Design of a nanobody against a Gossypium TF-B3 domain-containing protein

The target is a TF-B3 domain-containing protein from Gossypium, or possibly one domain of it.

Target sequence: MVRLLVVEANERELKVTFTEPFLRARELMFRDAGLGPLAFRCAQRENRMTFSGADWLKYQQRYRIRGGDTISIEGIANNQCETFEVIRA

Starting nanobody (VHH), numbered sequentially along the chain: EVQLVESGGGLVQPGGSLRLSCAASGSTISSYVNAWYRQAPGKGRELVAGILRNGITFYADSVKGRFTISRDNAKNTLYLQMNSLRPEDTAVYYCAFIEERGGIVLGPKYWGQGTLVTVSS

The predicted pose of the binder on its target:
């Protein structure tokens, strides 16, 4: 399980911060309970990871994540995960 | 028991500056990710700035270049220097200590009671 502090979230992207790398893939795929199969584009620079793309826009419009929330990701394997979930601050 | 006490809030004109302090007791500030959050009337609580345990800082885009987070480990105190304040910065500001293990952020564990910042003509 990985928990990530959200630095900022808007319609274009989710920015999270971390101290140890947790994902090397350029895409993260999972099945969301409300939205079904999703694929987020992933990019990493220094201690920041961004998630973006059309499916990110769907996700943000549905869940409206804000800076300071936490993202919980469970069951990461290559470019997939079992759970991607927002925990409100 | 860990207690966080914010101070330094007040009324200031647009373009002004304030320095917020968060004095910690009951634990060492450098054992946590330290962060400032704010909550404007009628809105949810949002991140303003943070310091990772390794000292790397990060900021919400809306405050980047205007606010500076820092800490003084000897005084066990977290600071937020706020310059070029705008009416949109009006909020109750909270300090938070966030547990982190092996690159995993467990979420805020301790919160202060908040200090009000009002930016108004």
């Amino acid at each position: 399980m990985v928990r990530l502090l959200v630095v900022e979230a808007n319609e274009r992207e989710l920015k999270v911060t971390f101290t140890e790398p947790f994902l090397r893939a350029r895409e993260l795929m999972f099945r969301d309970a409300g939205l079904g199969p999703l694929a987020f584009r992933c990019a990493q620079r220094e201690n920041r990871m961004t998630f973006s793309g059309a499916d990110w826009l769907k996700y943000q419009q549905r869940y409206r994540i804000r800076g300071g929330d936490t993202i919980s990701i469970e069951g990461i394997a290559n470019n997939q995960c079992e759970t991607f979930e927002v925990i409100r601050a | 028991e860990v207690q966080l006490v914010e101070s330094g809030g007040g009324l200031v004109q647009p373009g002004g500056s304030l320095r917020l302090s968060c004095a910690a007791s009951g634990s060492t500030i450098s054992s946590y990710v330290n962060a400032w959050y704010r909550q404007a009337p009628g809105k949810g609580r949002e991140l303003v700035a943070g310091i990772l345990r390794n000292g790397i800082t990060f900021y919400a885009d809306s405050v980047k270049g205007r606010f500076t987070i820092s800490r003084d480990n000897a005084k066990n105190t977290l600071y937020l220097q706020m310059n070029s304040l705008r009416p949109e910065d009006t909020a109750v500001y909270y300090c938070a200590f966030i547990e982190e293990r092996g690159g995993i952020v467990l979420g805020p564990k301790y919160w202060g009671q908040g200090t009000l910042v009002t930016v108004s003509s």

All structures and outcomes described here are computational predictions, and none has been tested in the laboratory.

Step 1 makes the swaps I56Y in CDR2 and I104L in CDR3. In the starting nanobody, Ile56 rests against target Asn47 and Ile104 against target Arg3. The modelled interface improves greatly, and this variant becomes the current lead. Tyr56 reaches target Glu46 as well as Asn47, Leu104 lies against target Met1 and Val2, and the backbone of binder Gly103 gains a hydrogen bond to target Thr19. Broader coverage by both loops probably helps, although their contributions cannot be separated.

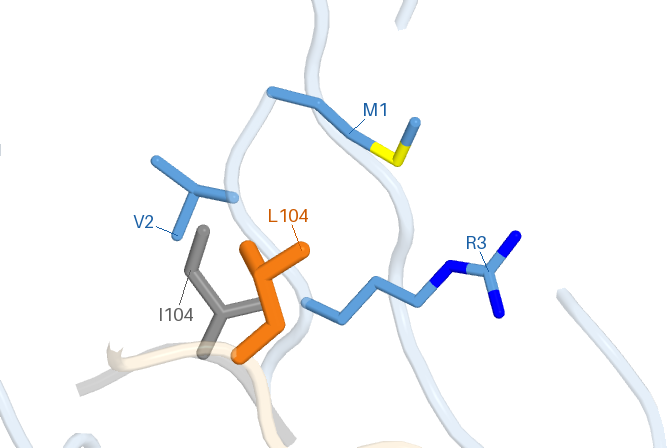
I104L beside target Met1, Val2 and Arg3, with the old side chain in gray, the new one in orange and target residues in blue. Throughout, dashed lines are the polar contacts of just the one model drawn; a bond that most other predictions lack is treated as absent in the text.

Step 2 combines F58L and L104Q. Binder Phe58, in CDR2, covers the target strand residues Leu5, Val7 and Thr17, while Leu104 contacts target Met1 and Val2. Predicted affinity is lower. Leu58 no longer reaches target Leu5, Gln104 only grazes target Arg3 and Thr19, and framework Leu47 loses target Val7. Both swaps appear to give up nonpolar packing.

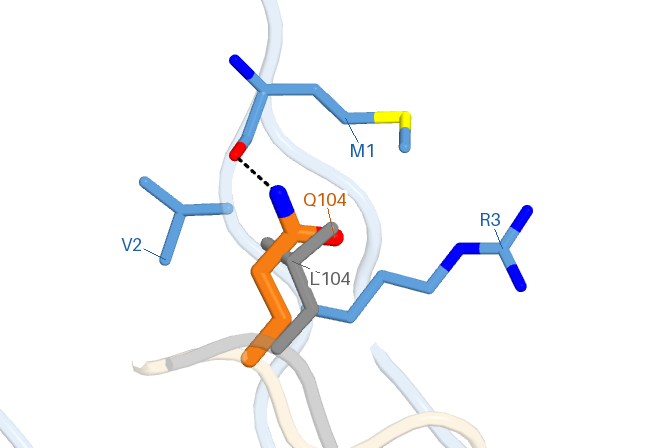
L104Q with target Met1, Val2 and Arg3.

Step 3 introduces E100S and V105Q in CDR3. Glu100 touches and hydrogen-bonds to target Thr19, and Val105 shares a backbone hydrogen bond with target Arg3. The pair is strongly disfavored by the calculation. No reliable binding arrangement emerges, so there are no new contacts to explain the result.

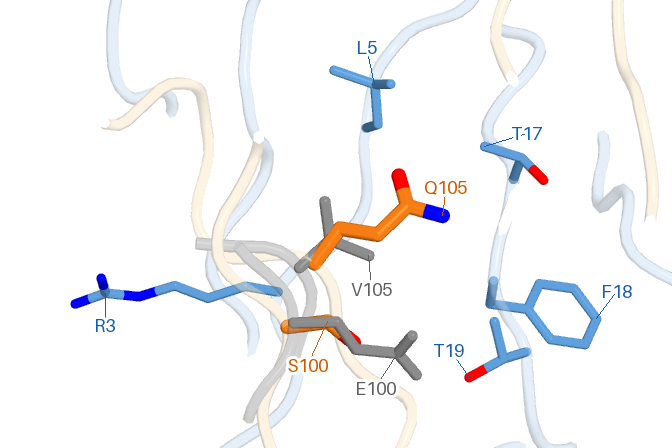
V105Q and E100S with target Arg3, Leu5 and Thr17 to Thr19.

Step 4 applies E100W, G103K and L104M. Glu100 and the backbone of Gly103 hydrogen-bond to target Thr19, and Leu104 sits against target Met1 and Val2. Predicted affinity is higher, and all three swaps enter the current lead. Trp100 keeps a hydrogen bond to Thr19 while spreading across target Leu5, Thr17, Phe18 and Thr19. Lys103 contacts target Val2 and Glu20 and pairs its backbone with that of Arg3, and Met104 touches target Met1 and Arg3. Binder Leu52 and Gly102 also engage Thr19, while framework Tyr37 loses target Gly68 and Leu47 trades target Val7 for Leu5. The broad indole ring and a lysine near an acidic residue plausibly suit this surface, but no single swap can be credited here.

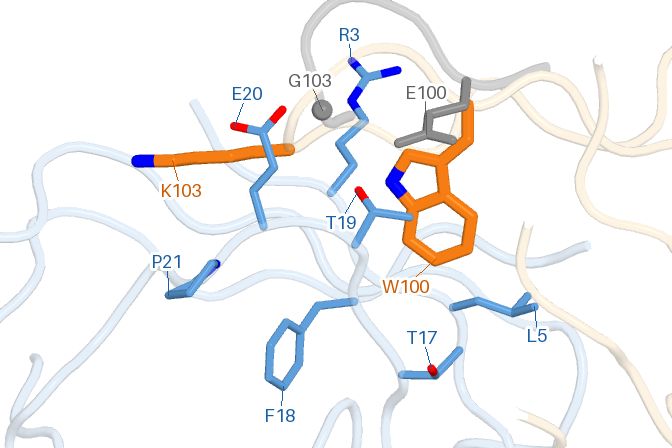
E100W and G103K with target Arg3, Leu5 and Thr17 to Pro21.

Step 5 makes the swaps K103G and M104L. Lys103 engages target Val2, Arg3 and Glu20, and Met104 lies on target Met1 and Arg3. The modelled interface deteriorates sharply. Gly103 makes only faint contact with target Arg3 and Thr19, Leu104 touches just Val2, and binder Leu52 and Tyr56 lose contacts too. Glycine removes the side chain and adds flexibility, which may loosen the loop's hold on the target's N-terminal strand.

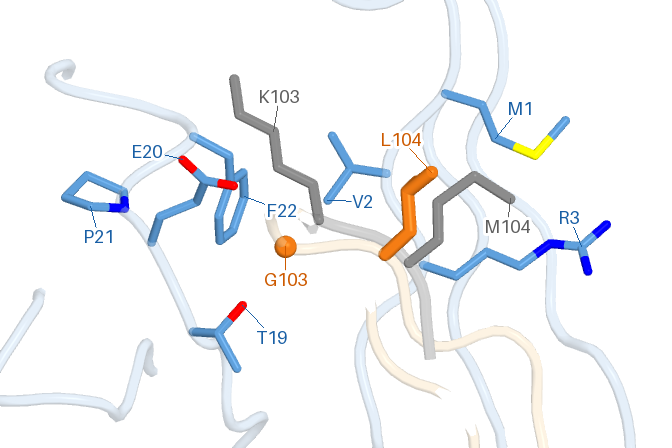
K103G and M104L with target Met1 to Arg3 and Thr19 to Phe22.

Step 6 brings together N54T, K103I and M104E. Asn54 in CDR2 hydrogen-bonds to target Asn47, while Lys103 and Met104 together cover target Met1 to Arg3 and Glu20. Predicted affinity is much lower. The nanobody cannot be placed with confidence, leaving the cause uncertain. Removing a positive charge and adding a negative one near target Glu20 is one possibility.

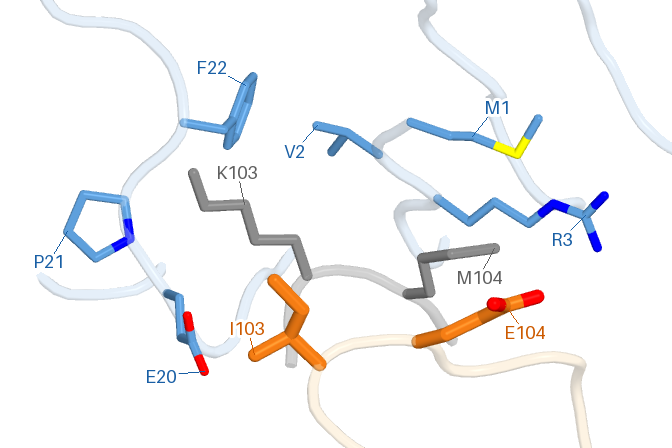
K103I and M104E laid onto the earlier design's pose, with target Met1 to Arg3 and Glu20 to Phe22.

Step 7 consists of K103G, M104L and V105I. The backbones of Lys103 and Val105 both bond to that of target Arg3. Met104 touches target Met1 and Arg3, and Val105 rests on target Arg3, Leu4 and Thr70. The calculation strongly disfavors this variant and yields no dependable pose. As in step 5, glycine at position 103 is a likely contributor.

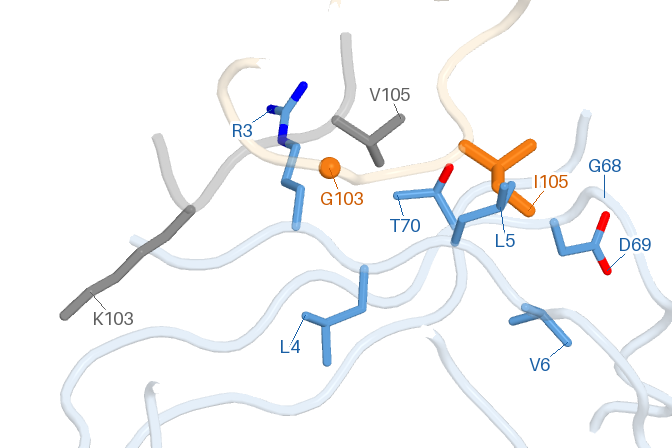
K103G and V105I laid onto the earlier design's pose, with target Arg3 to Val6 and Gly68 to Thr70.

Step 8 pairs W100D with M104L. Trp100 spans target Leu5 and Thr17 to Thr19, and Met104 contacts target Met1 and Arg3. The modelled interface deteriorates. Asp100 retains only a hydrogen bond to Thr19, and binder Leu52 and Gly102 lose that target residue. Because Leu104 still covers target Met1 to Arg3, the missing tryptophan ring is the likelier cause.

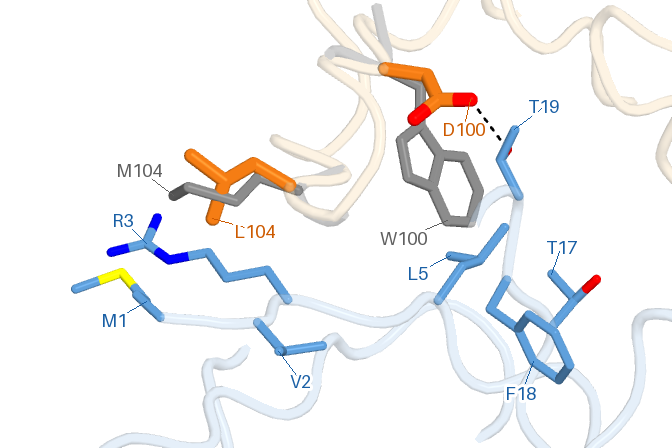
W100D and M104L with target Met1 to Arg3, Leu5 and Thr17 to Thr19.

Step 9 introduces L52R and V105P. Leu52 in CDR2 touches target Thr19 and Asn47, while Val105 lies on target Arg3, Leu4 and Thr70 and bonds to the Arg3 backbone. Predicted affinity is far lower, and the geometry of the complex is unresolved. Proline lacks an amide hydrogen and could disrupt backbone pairing, though the long, charged Arg52 may also interfere.

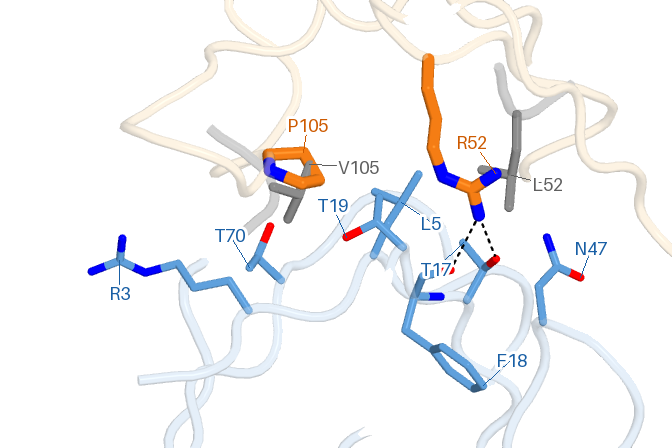
V105P and L52R with target Arg3, Leu5, Thr19, Asn47 and Thr70.

Step 10 applies Y56I and W100E, both returns to starting residues. Tyr56 contacts target Glu46 and Asn47, and Trp100 covers target Leu5 and Thr17 to Thr19. There is a large deterioration in the modelled interface. Ile56 reaches only Asn47 and Glu100 only Thr19. Framework Tyr37 regains target Gly68, but this apparently cannot replace the surface covered by the aromatic rings.

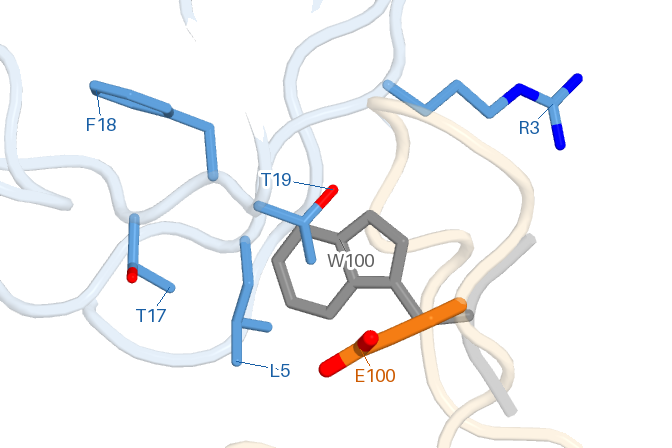
W100E with target Arg3, Leu5 and Thr17 to Thr19.

Step 11 combines F58Y, W100S and M104I. Phe58 lies over target Leu5, Val7 and Thr17, Trp100 over the adjoining patch extending to Thr19, and Met104 against target Met1 and Arg3. The combination is heavily disfavored by the calculation. Tyr58 and Ile104 keep their predecessors' partners, whereas Ser100 scarcely reaches Thr19 and binder Lys103 loses its backbone bond to target Arg3. Removal of the tryptophan again seems the main cost.

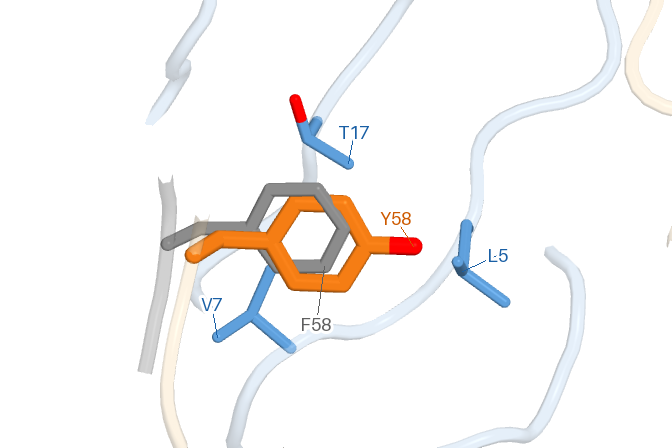
F58Y with target Leu5, Val7 and Thr17.

Step 12 makes the neighboring swaps G102R and K103G. The Gly102 backbone hydrogen-bonds to target Thr19, and Lys103 engages target Val2, Arg3 and Glu20. Predicted affinity is much lower. Arg102 contacts Glu20, but Gly103 only brushes the target and the nanobody shifts position. A positive charge one residue earlier does not seem to substitute for Lys103.

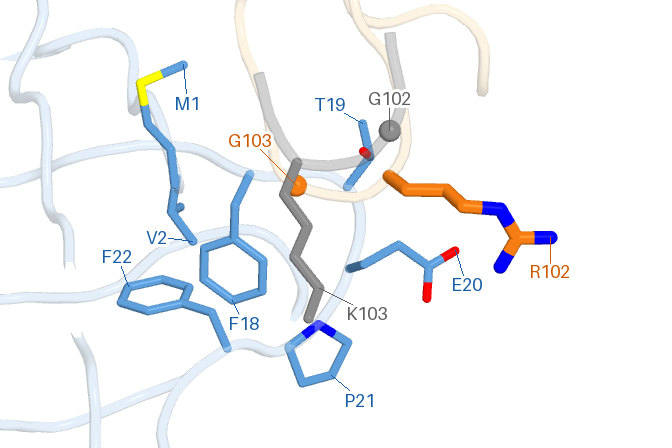
K103G and G102R with target Met1, Val2 and Phe18 to Phe22.

Step 13 introduces L52N and I98A. Leu52 rests on target Thr19 and Asn47, while Ile98 in CDR3 makes marginal contact with target Leu5. The calculation strongly disfavors the pair, and no trustworthy pose is found. These nonpolar residues may support the binding loops, but the contacts do not establish this.

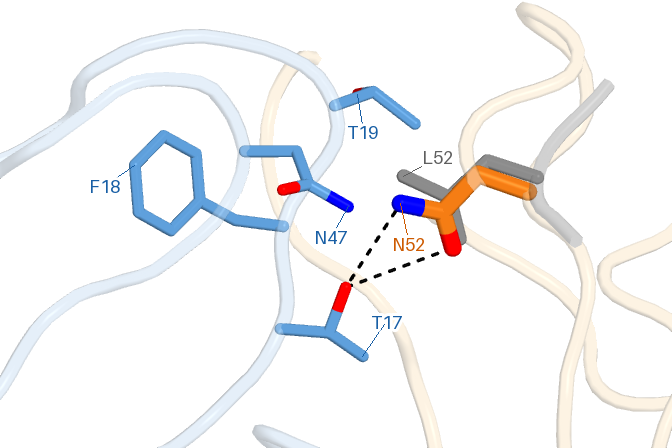
L52N with target Thr17 to Thr19 and Asn47.

Step 14 pairs L52F with Y56N. Both original residues touch target Asn47, with Leu52 also reaching Thr19 and Tyr56 reaching Glu46. The modelled interface deteriorates greatly. Phe52 lies on target Thr17 and Thr19 and no longer on Asn47, which Asn56 only skims. The likely cost is a weaker CDR2 hold on that target loop.

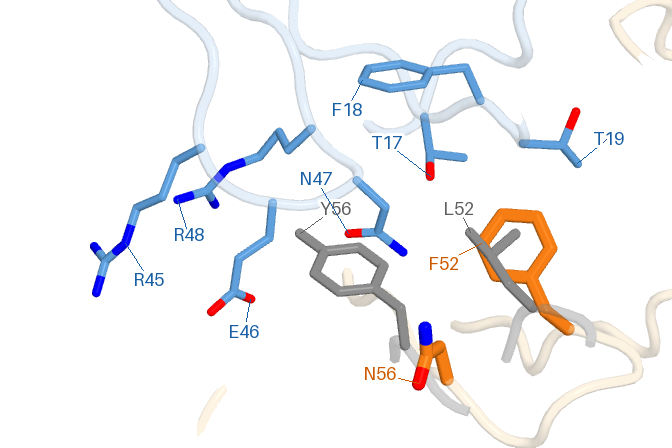
L52F and Y56N with target Thr17 to Thr19 and Arg45 to Arg48.

Step 15 applies M104L and V105I. Met104 contacts target Met1 and Arg3, and Val105 contacts target Arg3, Leu4 and Thr70. The pair is favored by the calculation and joins the current lead. Leu104 adds target Val2, and Ile105 keeps the backbone bond to Arg3 while exchanging target Thr70 for Leu5. Closer nonpolar packing along this strand may outweigh the loss of target Thr19 by binder Leu52. This design differs from the step 7 variant only in having lysine instead of glycine at position 103, which isolates the importance of Lys103.

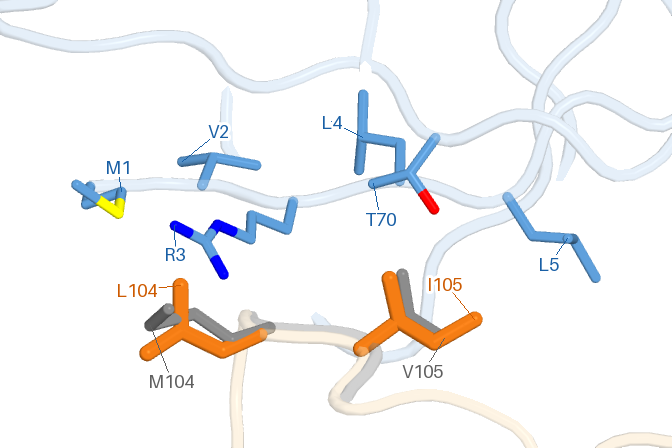
V105I and M104L with target Met1 to Leu5 and Thr70.

Step 16 combines Y56I and I105P. Tyr56 sits against target Glu46 and Asn47, and Ile105 runs along target Arg3 to Leu5. Predicted affinity is far lower, with no well-defined complex. Each swap has already appeared in a strongly disfavored variant, so reduced loop coverage and disrupted backbone pairing are both plausible causes.

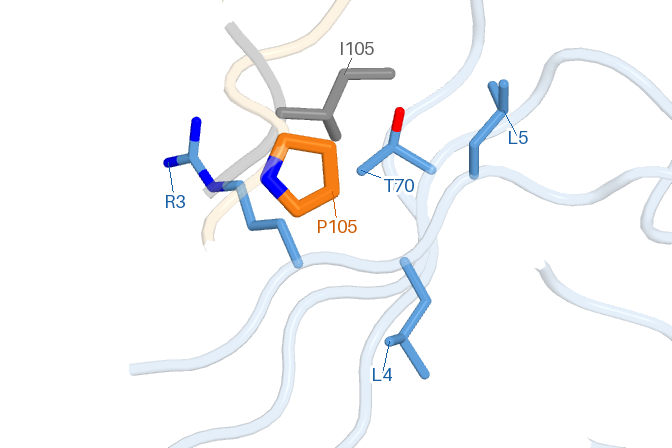
I105P with target Arg3 to Leu5 and Thr70.

Step 17 introduces N54G and F58P. Asn54 hydrogen-bonds to target Asn47, and Phe58 covers target Leu5, Val7 and Thr17. The modelled interface deteriorates severely. Gly54 has no stable partner, Pro58 keeps only Val7, and the nanobody moves, with its Leu52, Tyr56 and Trp100 each losing a contact. Proline may distort the binder strand in addition to removing the aromatic ring.

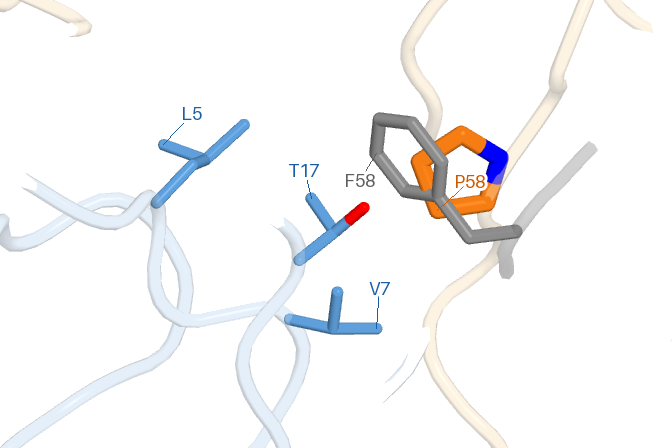
F58P with target Leu5, Val7 and Thr17.

Step 18 consists of Y56P, G102E and L104D. Tyr56 touches target Glu46 and Asn47, Gly102 bonds through its backbone to target Thr19, and Leu104 covers target Met1 to Arg3. The set is strongly disfavored by the calculation. Pro56 and Glu102 hardly meet the target, and although Asp104 touches target Val2 and bonds to the Arg3 backbone, it loses Met1. Binder Asn54 and Trp100 also lose contacts. Reduced packing, and perhaps added negative charge near target Glu20, could account for this.

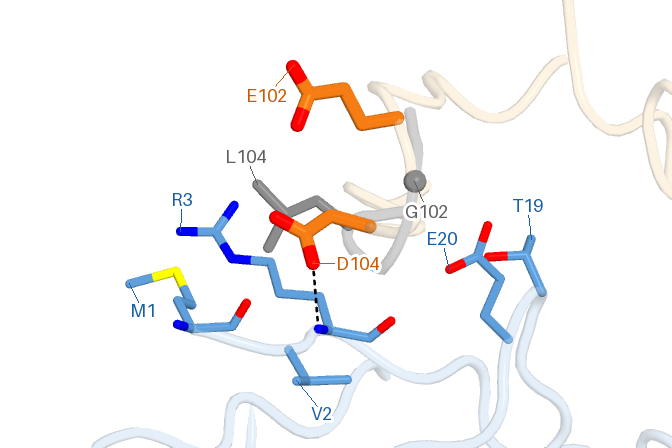
L104D and G102E with target Met1 to Arg3, Thr19 and Glu20.

The best design overall is that of step 15. It carries I56Y, E100W, G103K, I104L and V105I relative to the start, has a much higher predicted affinity, and forms a confidently modelled interface.

Final sequence: EVQLVESGGGLVQPGGSLRLSCAASGSTISSYVNAWYRQAPGKGRELVAGILRNGYTFYADSVKGRFTISRDNAKNTLYLQMNSLRPEDTAVYYCAFIEWRGKLILGPKYWGQGTLVTVSS

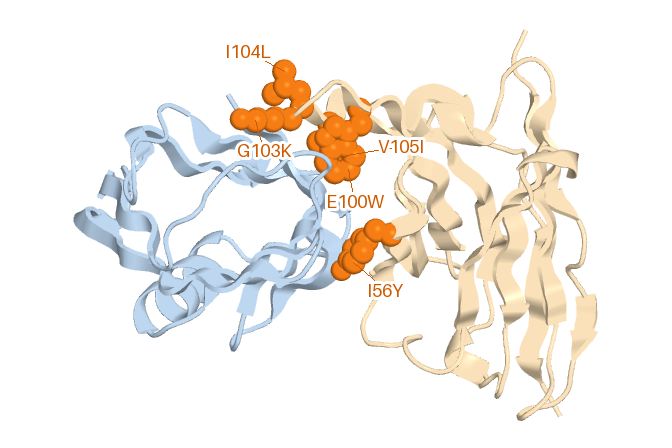
The whole final complex, with the target in pale blue, the binder in pale orange and side chains that differ from the start as orange spheres.

Against this target, the predictions favor a CDR3 that pairs with the N-terminal strand and covers the surface beside it. Binder position 100 is best served by tryptophan, which spans target Leu5 and Thr17 to Thr19. Binder Lys103 contacts target Val2 and Glu20 and, like residue 105, bonds to the backbone of target Arg3. Nonpolar side chains suit positions 104 and 105, with leucine and isoleucine the best pair tried. In CDR2, the favored arrangement places aromatic Phe58 over target Leu5, Val7 and Thr17, and Tyr56 against target Glu46 and Asn47, supported by binder Leu52 and Asn54.

The predictions disfavor glycine at binder position 103, small or acidic residues at 100, charged replacements for Gly102, polar or acidic residues at 104, and proline at 56, 58 or 105. Regaining the framework contact with target Gly68 does not compensate for lost loop packing. Apart from the preference for lysine over glycine at 103, these preferences are inferred from swaps made in combination.